Scientist: The target is a DUF1811 domain-containing protein from Bacillales, possibly just one domain of it: MRYSDMNEIELVKETERLRREAKRKVNEGKFHEVNVLEQKYYFAKSYLMNPEDIEPGTVYHVHGEAGIFKVNFVRGVMAWGYVNNQHPEVAFPIGRLYRPDWSDKGDCNE

The starting binder is a nanobody, numbered sequentially rather than by an antibody scheme: QVQLVESGGGLVQAEGSLRLSCLVSGDISYFNTLGWYRQAPGKQREFVARIYSSGNTEYADSVRGRFTISKDNSKKTLYLQMGSLQPEDTAVYYCRLRDLDTYWGQGTQVTVSS

This is the structural model for those sequences.
Amino acid sequence: MRYSDMNEIELVKETERLRREAKRKVNEGKFHEVNVLEQKYYFAKSYLMNPEDIEPGTVYHVHGEAGIFKVNFVRGVMAWGYVNNQHPEVAFPIGRLYRPDWSDKGDCNE
Amino acid sequence: QVQLVESGGGLVQAEGSLRLSCLVSGDISYFNTLGWYRQAPGKQREFVARIYSSGNTEYADSVRGRFTISKDNSKKTLYLQMGSLQPEDTAVYYCRLRDLDTYWGQGTQVTVSS
Repeated sequence: MRYSDMNEIELVKETERLRREAKRKVNEGKFHEVNVLEQKYYFAKSYLMNPEDIEPGTVYHVHGEAGIFKVNFVRGVMAWGYVNNQHPEVAFPIGRLYRPDWSDKGDCNE
Repeated sequence: QVQLVESGGGLVQAEGSLRLSCLVSGDISYFNTLGWYRQAPGKQREFVARIYSSGNTEYADSVRGRFTISKDNSKKTLYLQMGSLQPEDTAVYYCRLRDLDTYWGQGTQVTVSS
């Protein structure tokens, strides 16, 4: 079943399942399997969000990527833009975005 | 259970250098984000440095130019080379592994005397 076909209850259960499986793989030291689970998690999370909450022209951080991402536009659950104002334009699921933490304290956004 | 074991802390004179190590119980070549954080007595835990799987790095402003984060995938070890240490760098330093969840080491004490 595609994530776009799931209701909110199904998507929440799927994100919880993916998080549990990823934790299991981390604890087993199977980090290469975690990357696939993480990608699926951010996709599923994106369908739980309202795409209108992502503001074009706004700067975000992307989980697992260095630098800042400036959104040009959102299409479906994908945000398109530039990392560090450099080509090429790239896309990330909106569920992988978070607002910059202007504090160097702790990890309140991750 | 994943293990993050810090070592290399200790007492060092101001302007001195120290290298911290964090041994990870897994293949860190595939992991997205590894980092160092620190907590001084009476303060909140604060970001020091992080390294991404791409090799890209980020530093807190307070340590930029003095500290260097690196990793050795073959040794499954994350490093923090600390130079020009000051008493303000005194803290417990924590290794951090981040994916969908956050995993912390137990910390290693760094004390910088004048």

How does it sit?

Colleague: Every structure and binding outcome here is computed, not measured. The binder's CDR3 lies against a helical surface, with L100 among target R19, E38, Y41 and Y42, and D101 forming a salt bridge to R19. Binder V2, V24, Y30, F31 and L97 gather around the target's own F31. CDR2 meets the target loop from G64 to G67, and the binder's N-terminus hydrogen-bonds to target N27.

Scientist: The first step is L100M, in CDR3. The leucine packs against target R19, E38, Y41 and Y42, and its backbone hydrogen-bonds to R19. I claim the variant binds better than the parent sequence, our best design so far. Do you agree?

Colleague: I disagree; it is predicted to bind far worse. No reliable pose emerges. Methionine is also hydrophobic, but longer and more flexible, so the site may prefer leucine's compact, branched shape.

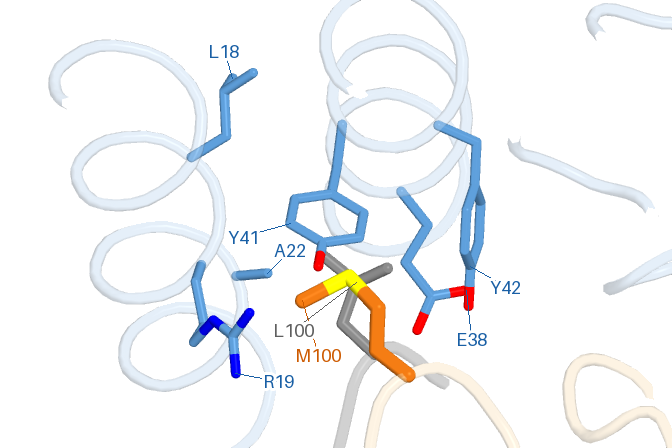
L100M beside target R19, E38, Y41 and Y42, with the old side chain gray, the new one orange and target residues blue. Only one of the repeated predictions is pictured each time, with dashes for its possible hydrogen bonds; some don't hold up in repeat predictions, and the text doesn't count them.

Scientist: In CDR1, D27 only grazes target G29 and F31. Should D27I be avoided?

Colleague: Yes, predicted binding drops sharply, and the variant has no dependable placement. Such faint contacts don't explain that. Perhaps aspartate supports a loop shape that the β-branched isoleucine disturbs.

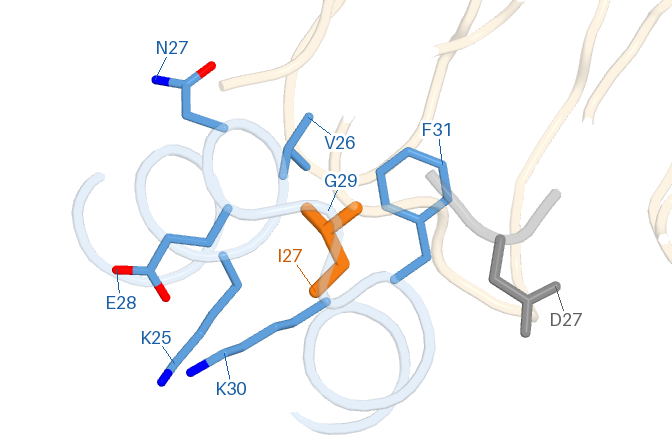
D27I laid onto the earlier pose, near target G29 and F31.

Scientist: Next is L97S+R98K, in CDR3. L97 rests on target F31, while R98 brushes target H63, D107 and E110. Is that stronger, weaker or unchanged?

Colleague: Much weaker in the prediction, with no trustworthy pose. A small, polar serine would give up hydrophobic contact with the target's ring, but this step cannot separate the two substitutions.

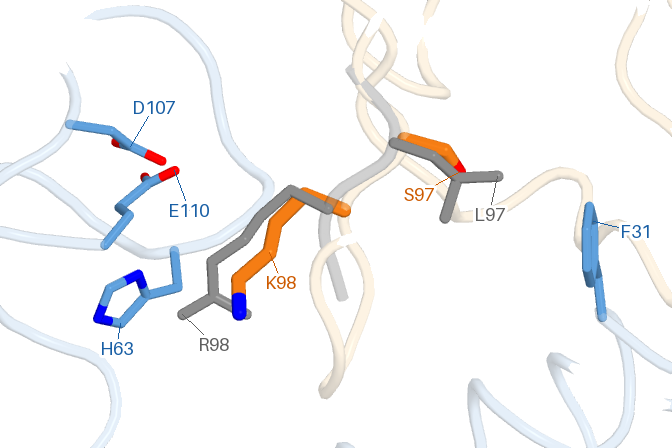
L97S+R98K laid onto the earlier pose, with target F31, H63, D107 and E110.

Scientist: E58F+R98K pairs that same lysine with a CDR2 substitution, where E58 hydrogen-bonds to the backbone of target G67. True or false: this binds less well than the parent sequence?

Colleague: True, it is expected to bind less well, and its placement is uncertain. Phenylalanine cannot make glutamate's side-chain hydrogen bond, which may matter, though again two things change together.

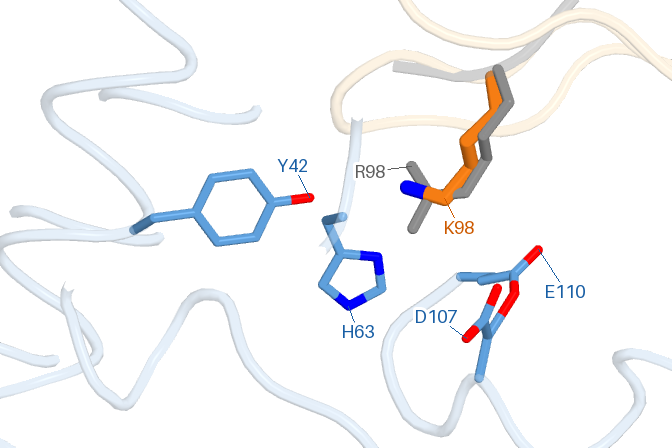
R98K, from E58F+R98K, with target Y42, H63, D107 and E110.

Scientist: R50, in CDR2, makes only glancing contact with target E110. Is the R50G version a better binder?

Colleague: No, it is predicted to be poorer, without a convincing pose. Glycine removes a positive charge near an acidic residue and loosens the backbone. Either could contribute, but the contact alone says little.

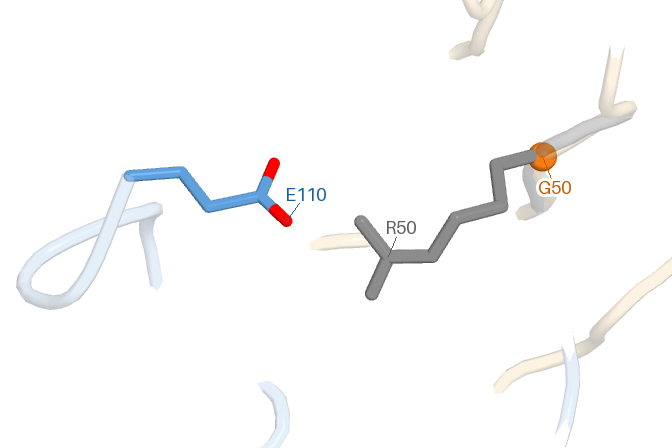
R50G laid onto the earlier pose, near target E110.

Scientist: Binder F31, in CDR1, lies against target F31, and binder Y52, in CDR2, covers target G64, E65 and A66. What would you expect from F31L+Y52F?

Colleague: Probably much weaker binding. The prediction settles on no clear arrangement. One substitution removes an aromatic ring and the other a hydroxyl, and I cannot apportion the loss between them.

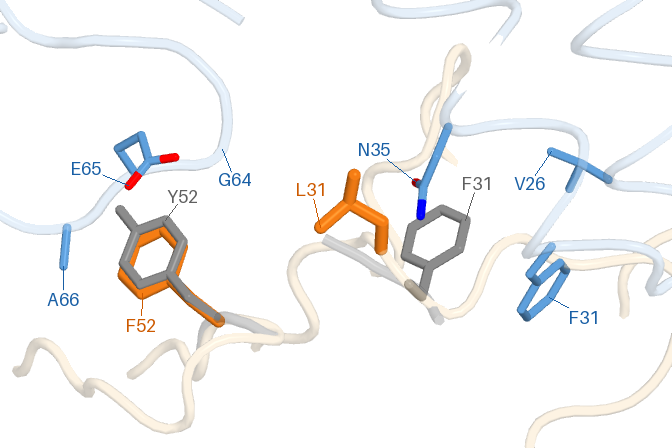
F31L+Y52F laid onto the earlier pose, with target F31, G64, E65 and A66.

Scientist: Now R96A+L100F, in CDR3. R96 skims target D107 and E110, and L100 sits among R19, E38 and the two tyrosines. Suppose I say this beats the parent sequence.

Colleague: I would disagree; predicted binding is far worse, again with no reliable pose. Phenylalanine may be too bulky for the leucine's site, and alanine removes a charge facing acidic residues. Neither is tested alone.

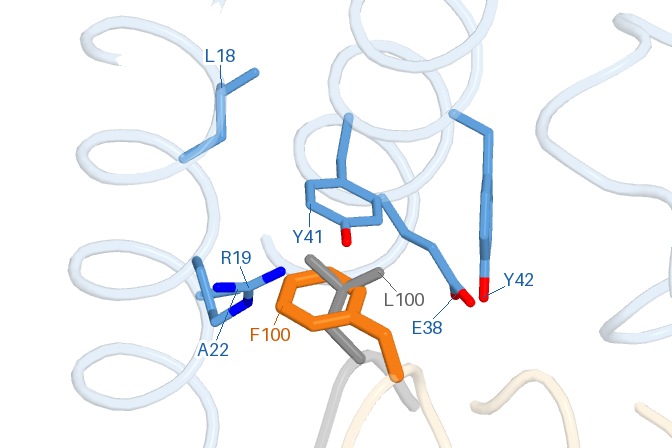
L100F, from R96A+L100F, among target R19, E38, Y41 and Y42.

Scientist: Take R98K by itself, replacing the arginine that brushes target H63, D107 and E110. Should it be avoided?

Colleague: No, it boosts predicted binding and joins the parent sequence. K98 packs against target E110 and forms a salt bridge with it, while binder F31 gains contact with target V26. Lysine keeps the charge, and its slimmer tip may fit the glutamate better. This points to L97S and E58F as the likely liabilities in the earlier pairs.

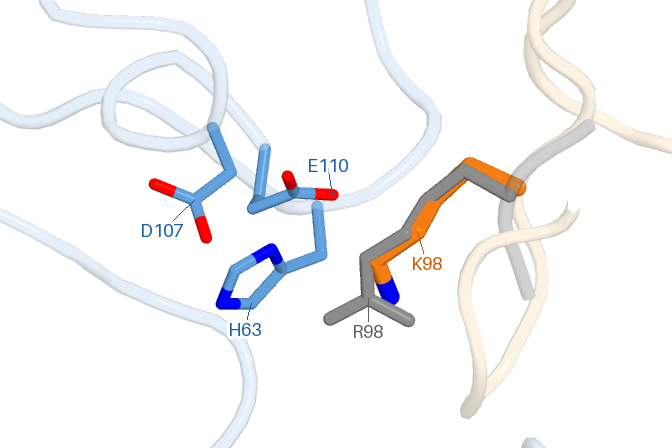
R98K with target H63, D107 and E110.

Scientist: Binder F31 now touches both V26 and F31 on the target. Where does F31Y fall: stronger, weaker or no change?

Colleague: Far weaker, as modelled, and no credible pose remains. The only addition is a hydroxyl, which may crowd this nonpolar patch or become buried without a hydrogen-bond partner.

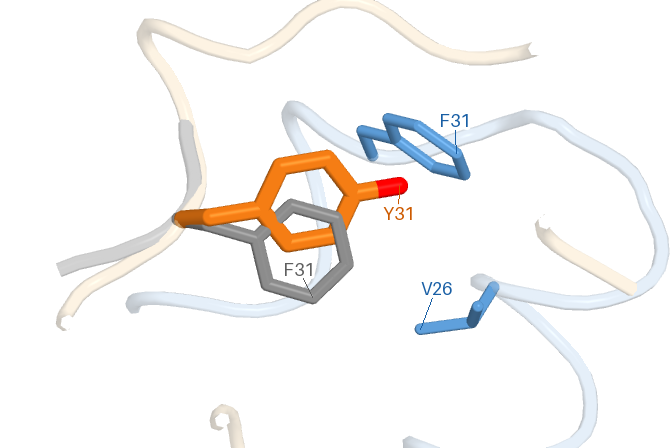
F31Y laid onto the earlier pose, beside target V26 and F31.

Scientist: T102, in CDR3, has only a faint contact with target E110. True or false: T102D binds less well than the parent sequence?

Colleague: True, far less well in the prediction, which cannot place it with confidence. A new negative charge near E110 could repel it or compete for binder K98.

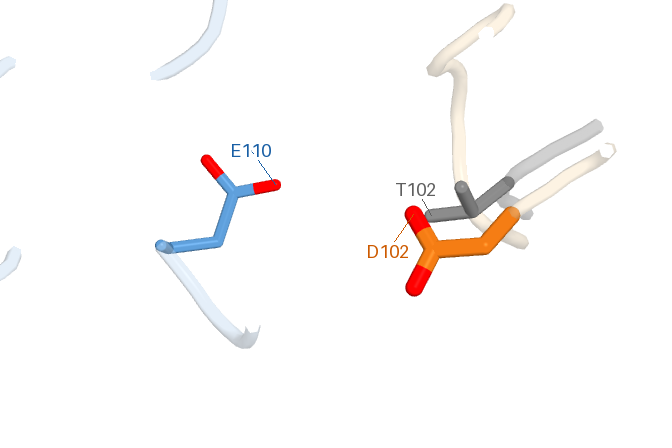
T102D near target E110.

Scientist: Also in CDR3, D99 packs against target V34. Does D99A make a better binder?

Colleague: Yes, a far better one by prediction, so the parent sequence now carries R98K+D99A. The alanine only lightly touches target V26, V34 and E38. Binder L100 gains a backbone hydrogen bond to E38 and binder Y37 reaches target C108, although binder N32 loses its hydrogen bond to E38. The likely benefit is removing a carboxylate from beside a hydrophobic valine and an acidic glutamate.

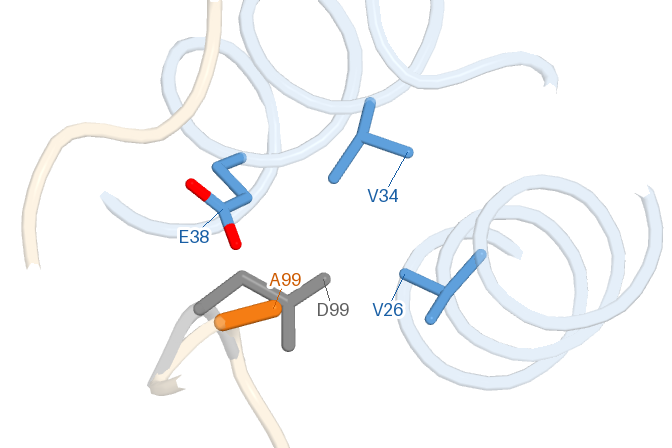
D99A with target V26, V34 and E38.

Scientist: G26, in CDR1, grazes target G29 and F31, and Y52 still covers G64, E65 and A66. What should G26A+Y52F do to binding?

Colleague: Probably weaken it. A26 packs against target F31, and F52 keeps the tyrosine's partners. Binder N32 regains its bond to E38, but binder F31 loses target V26. Those changes don't clearly explain the decline; either glycine's flexibility or tyrosine's hydroxyl might be missed.

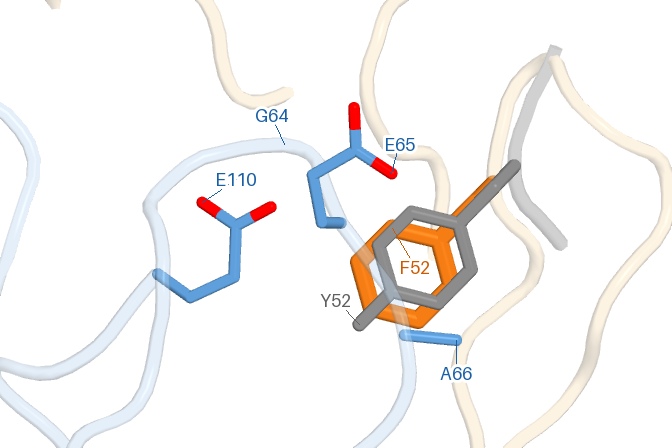
Y52F, from G26A+Y52F, with target G64, E65, A66 and E110.

Scientist: Then I28L+F31I, both in CDR1. I28 just reaches target F31, and binder F31 rests on target V26 and F31. My claim is that this binds better. Agreed?

Colleague: Agreed, it is predicted to bind better, and both substitutions enter the parent sequence. L28 has no persistent target contact, while I31 packs against target F31. Binder N32 recovers its hydrogen bond to E38, but binder V2 loses target F31 and binder Y37 loses C108. The pair may let CDR1 settle more comfortably, though neither earns the credit alone. Position 31 apparently need not be aromatic.

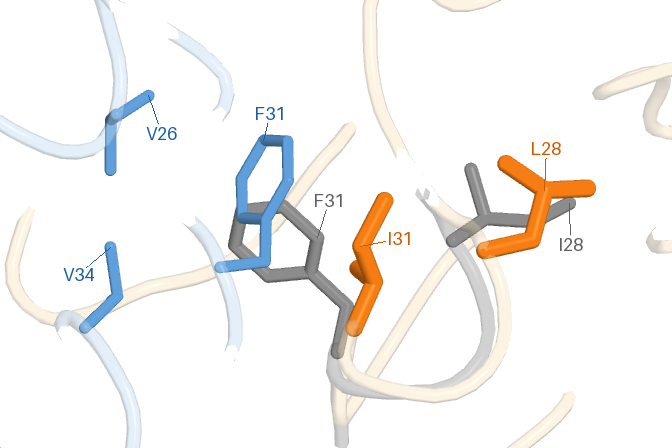
I28L+F31I with target V26, F31 and V34.

Scientist: Y30, in CDR1, packs against target F31 and H32, and its backbone now hydrogen-bonds to N35. Is Y30K something to avoid?

Colleague: Not necessarily; it is predicted to be about neutral, so the parent sequence keeps tyrosine. K30 loses H32 but retains F31 and the backbone bond. Its long hydrocarbon stem may stand in for part of the ring.

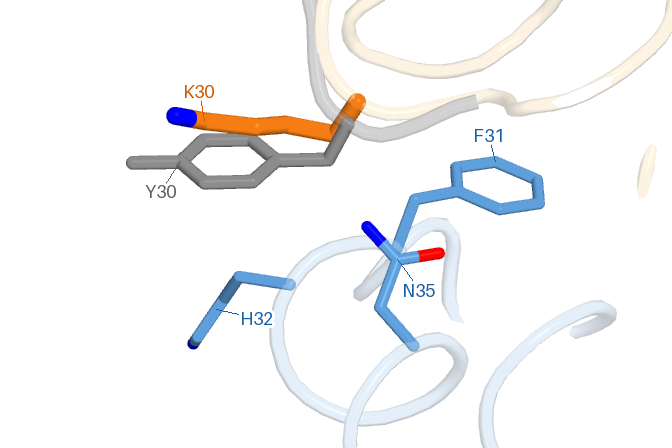
Y30K with target F31, H32 and N35.

Scientist: Y52L replaces the CDR2 tyrosine lying over target G64, E65 and A66. Stronger, weaker or the same?

Colleague: Weaker, according to the prediction. Leucine touches the same residues, and binder D101 even adds packing against target R19, so the contacts don't account for it. Tyrosine's flat ring and polar tip may suit this exposed loop better, which would also fit the declines in both pairs containing Y52F.

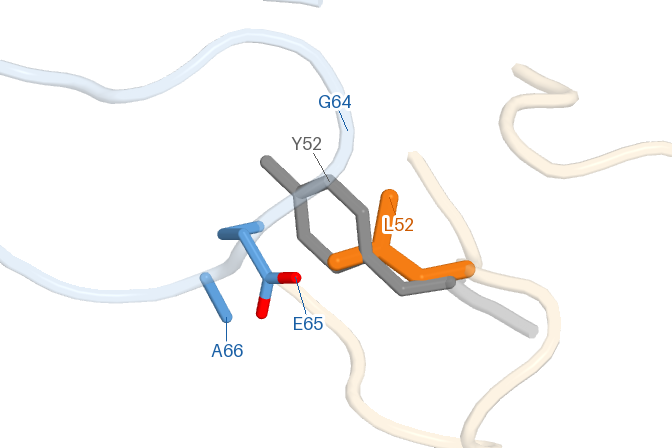
Y52L with target G64, E65 and A66.

Scientist: With Y30N, asparagine replaces the tyrosine that meets target F31, H32 and N35. True or false: it binds less well than the parent sequence?

Colleague: False; it is expected to bind about as well, and the parent sequence stays. N30 keeps those contacts, including the backbone bond, although binder K98 loses its salt bridge to E110. Since lysine is also tolerated, the backbone may matter more here than the side chain.

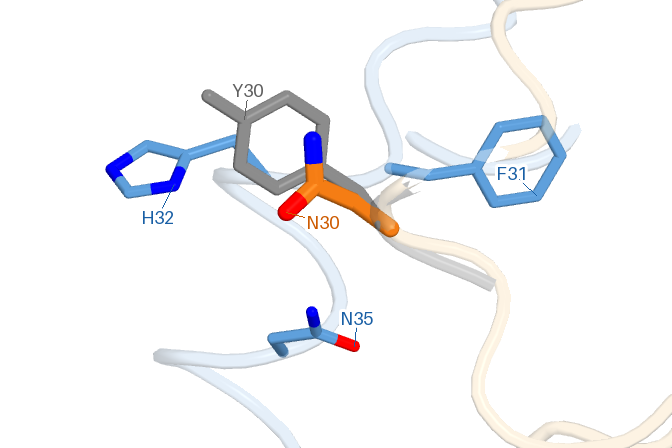
Y30N with target F31, H32 and N35.

Scientist: Which design is best overall?

Colleague: The one carrying I28L+F31I+R98K+D99A, which has a confidently modelled interface and is predicted to bind far better than the start: QVQLVESGGGLVQAEGSLRLSCLVSGDLSYINTLGWYRQAPGKQREFVARIYSSGNTEYADSVRGRFTISKDNSKKTLYLQMGSLQPEDTAVYYCRLKALDTYWGQGTQVTVSS

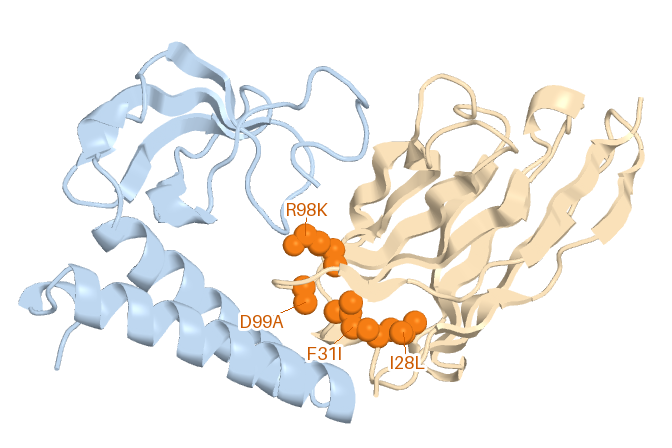
The final complex, with the target pale blue, the binder pale orange and side chains that differ from the start as orange spheres.

Scientist: So what does this target want from a binder?

Colleague: The predictions favor hydrophobic side chains of particular shapes: leucine at binder position 100 among target R19, E38, Y41 and Y42, and L97 and I31 against target F31, with the support for I31 coming alongside L28. Position 99, next to target V34 and E38, does better small and uncharged.

They also favor complementary charges. Binder K98 pairs with target E110, R96 with D107 and D101 with R19, though only the lysine's benefit is isolated. In CDR2, they support keeping R50, Y52 over the target's G64 to A66 loop, and probably E58 for its hydrogen bond to G67. Position 30 accepts quite different side chains, each preserving the backbone bond to target N35.

The predictions argue against aspartate at 99 or 102, tyrosine at 31, methionine at 100, leucine at 52, and replacing D27 with isoleucine or R50 with glycine, even though those last two residues scarcely touch the target.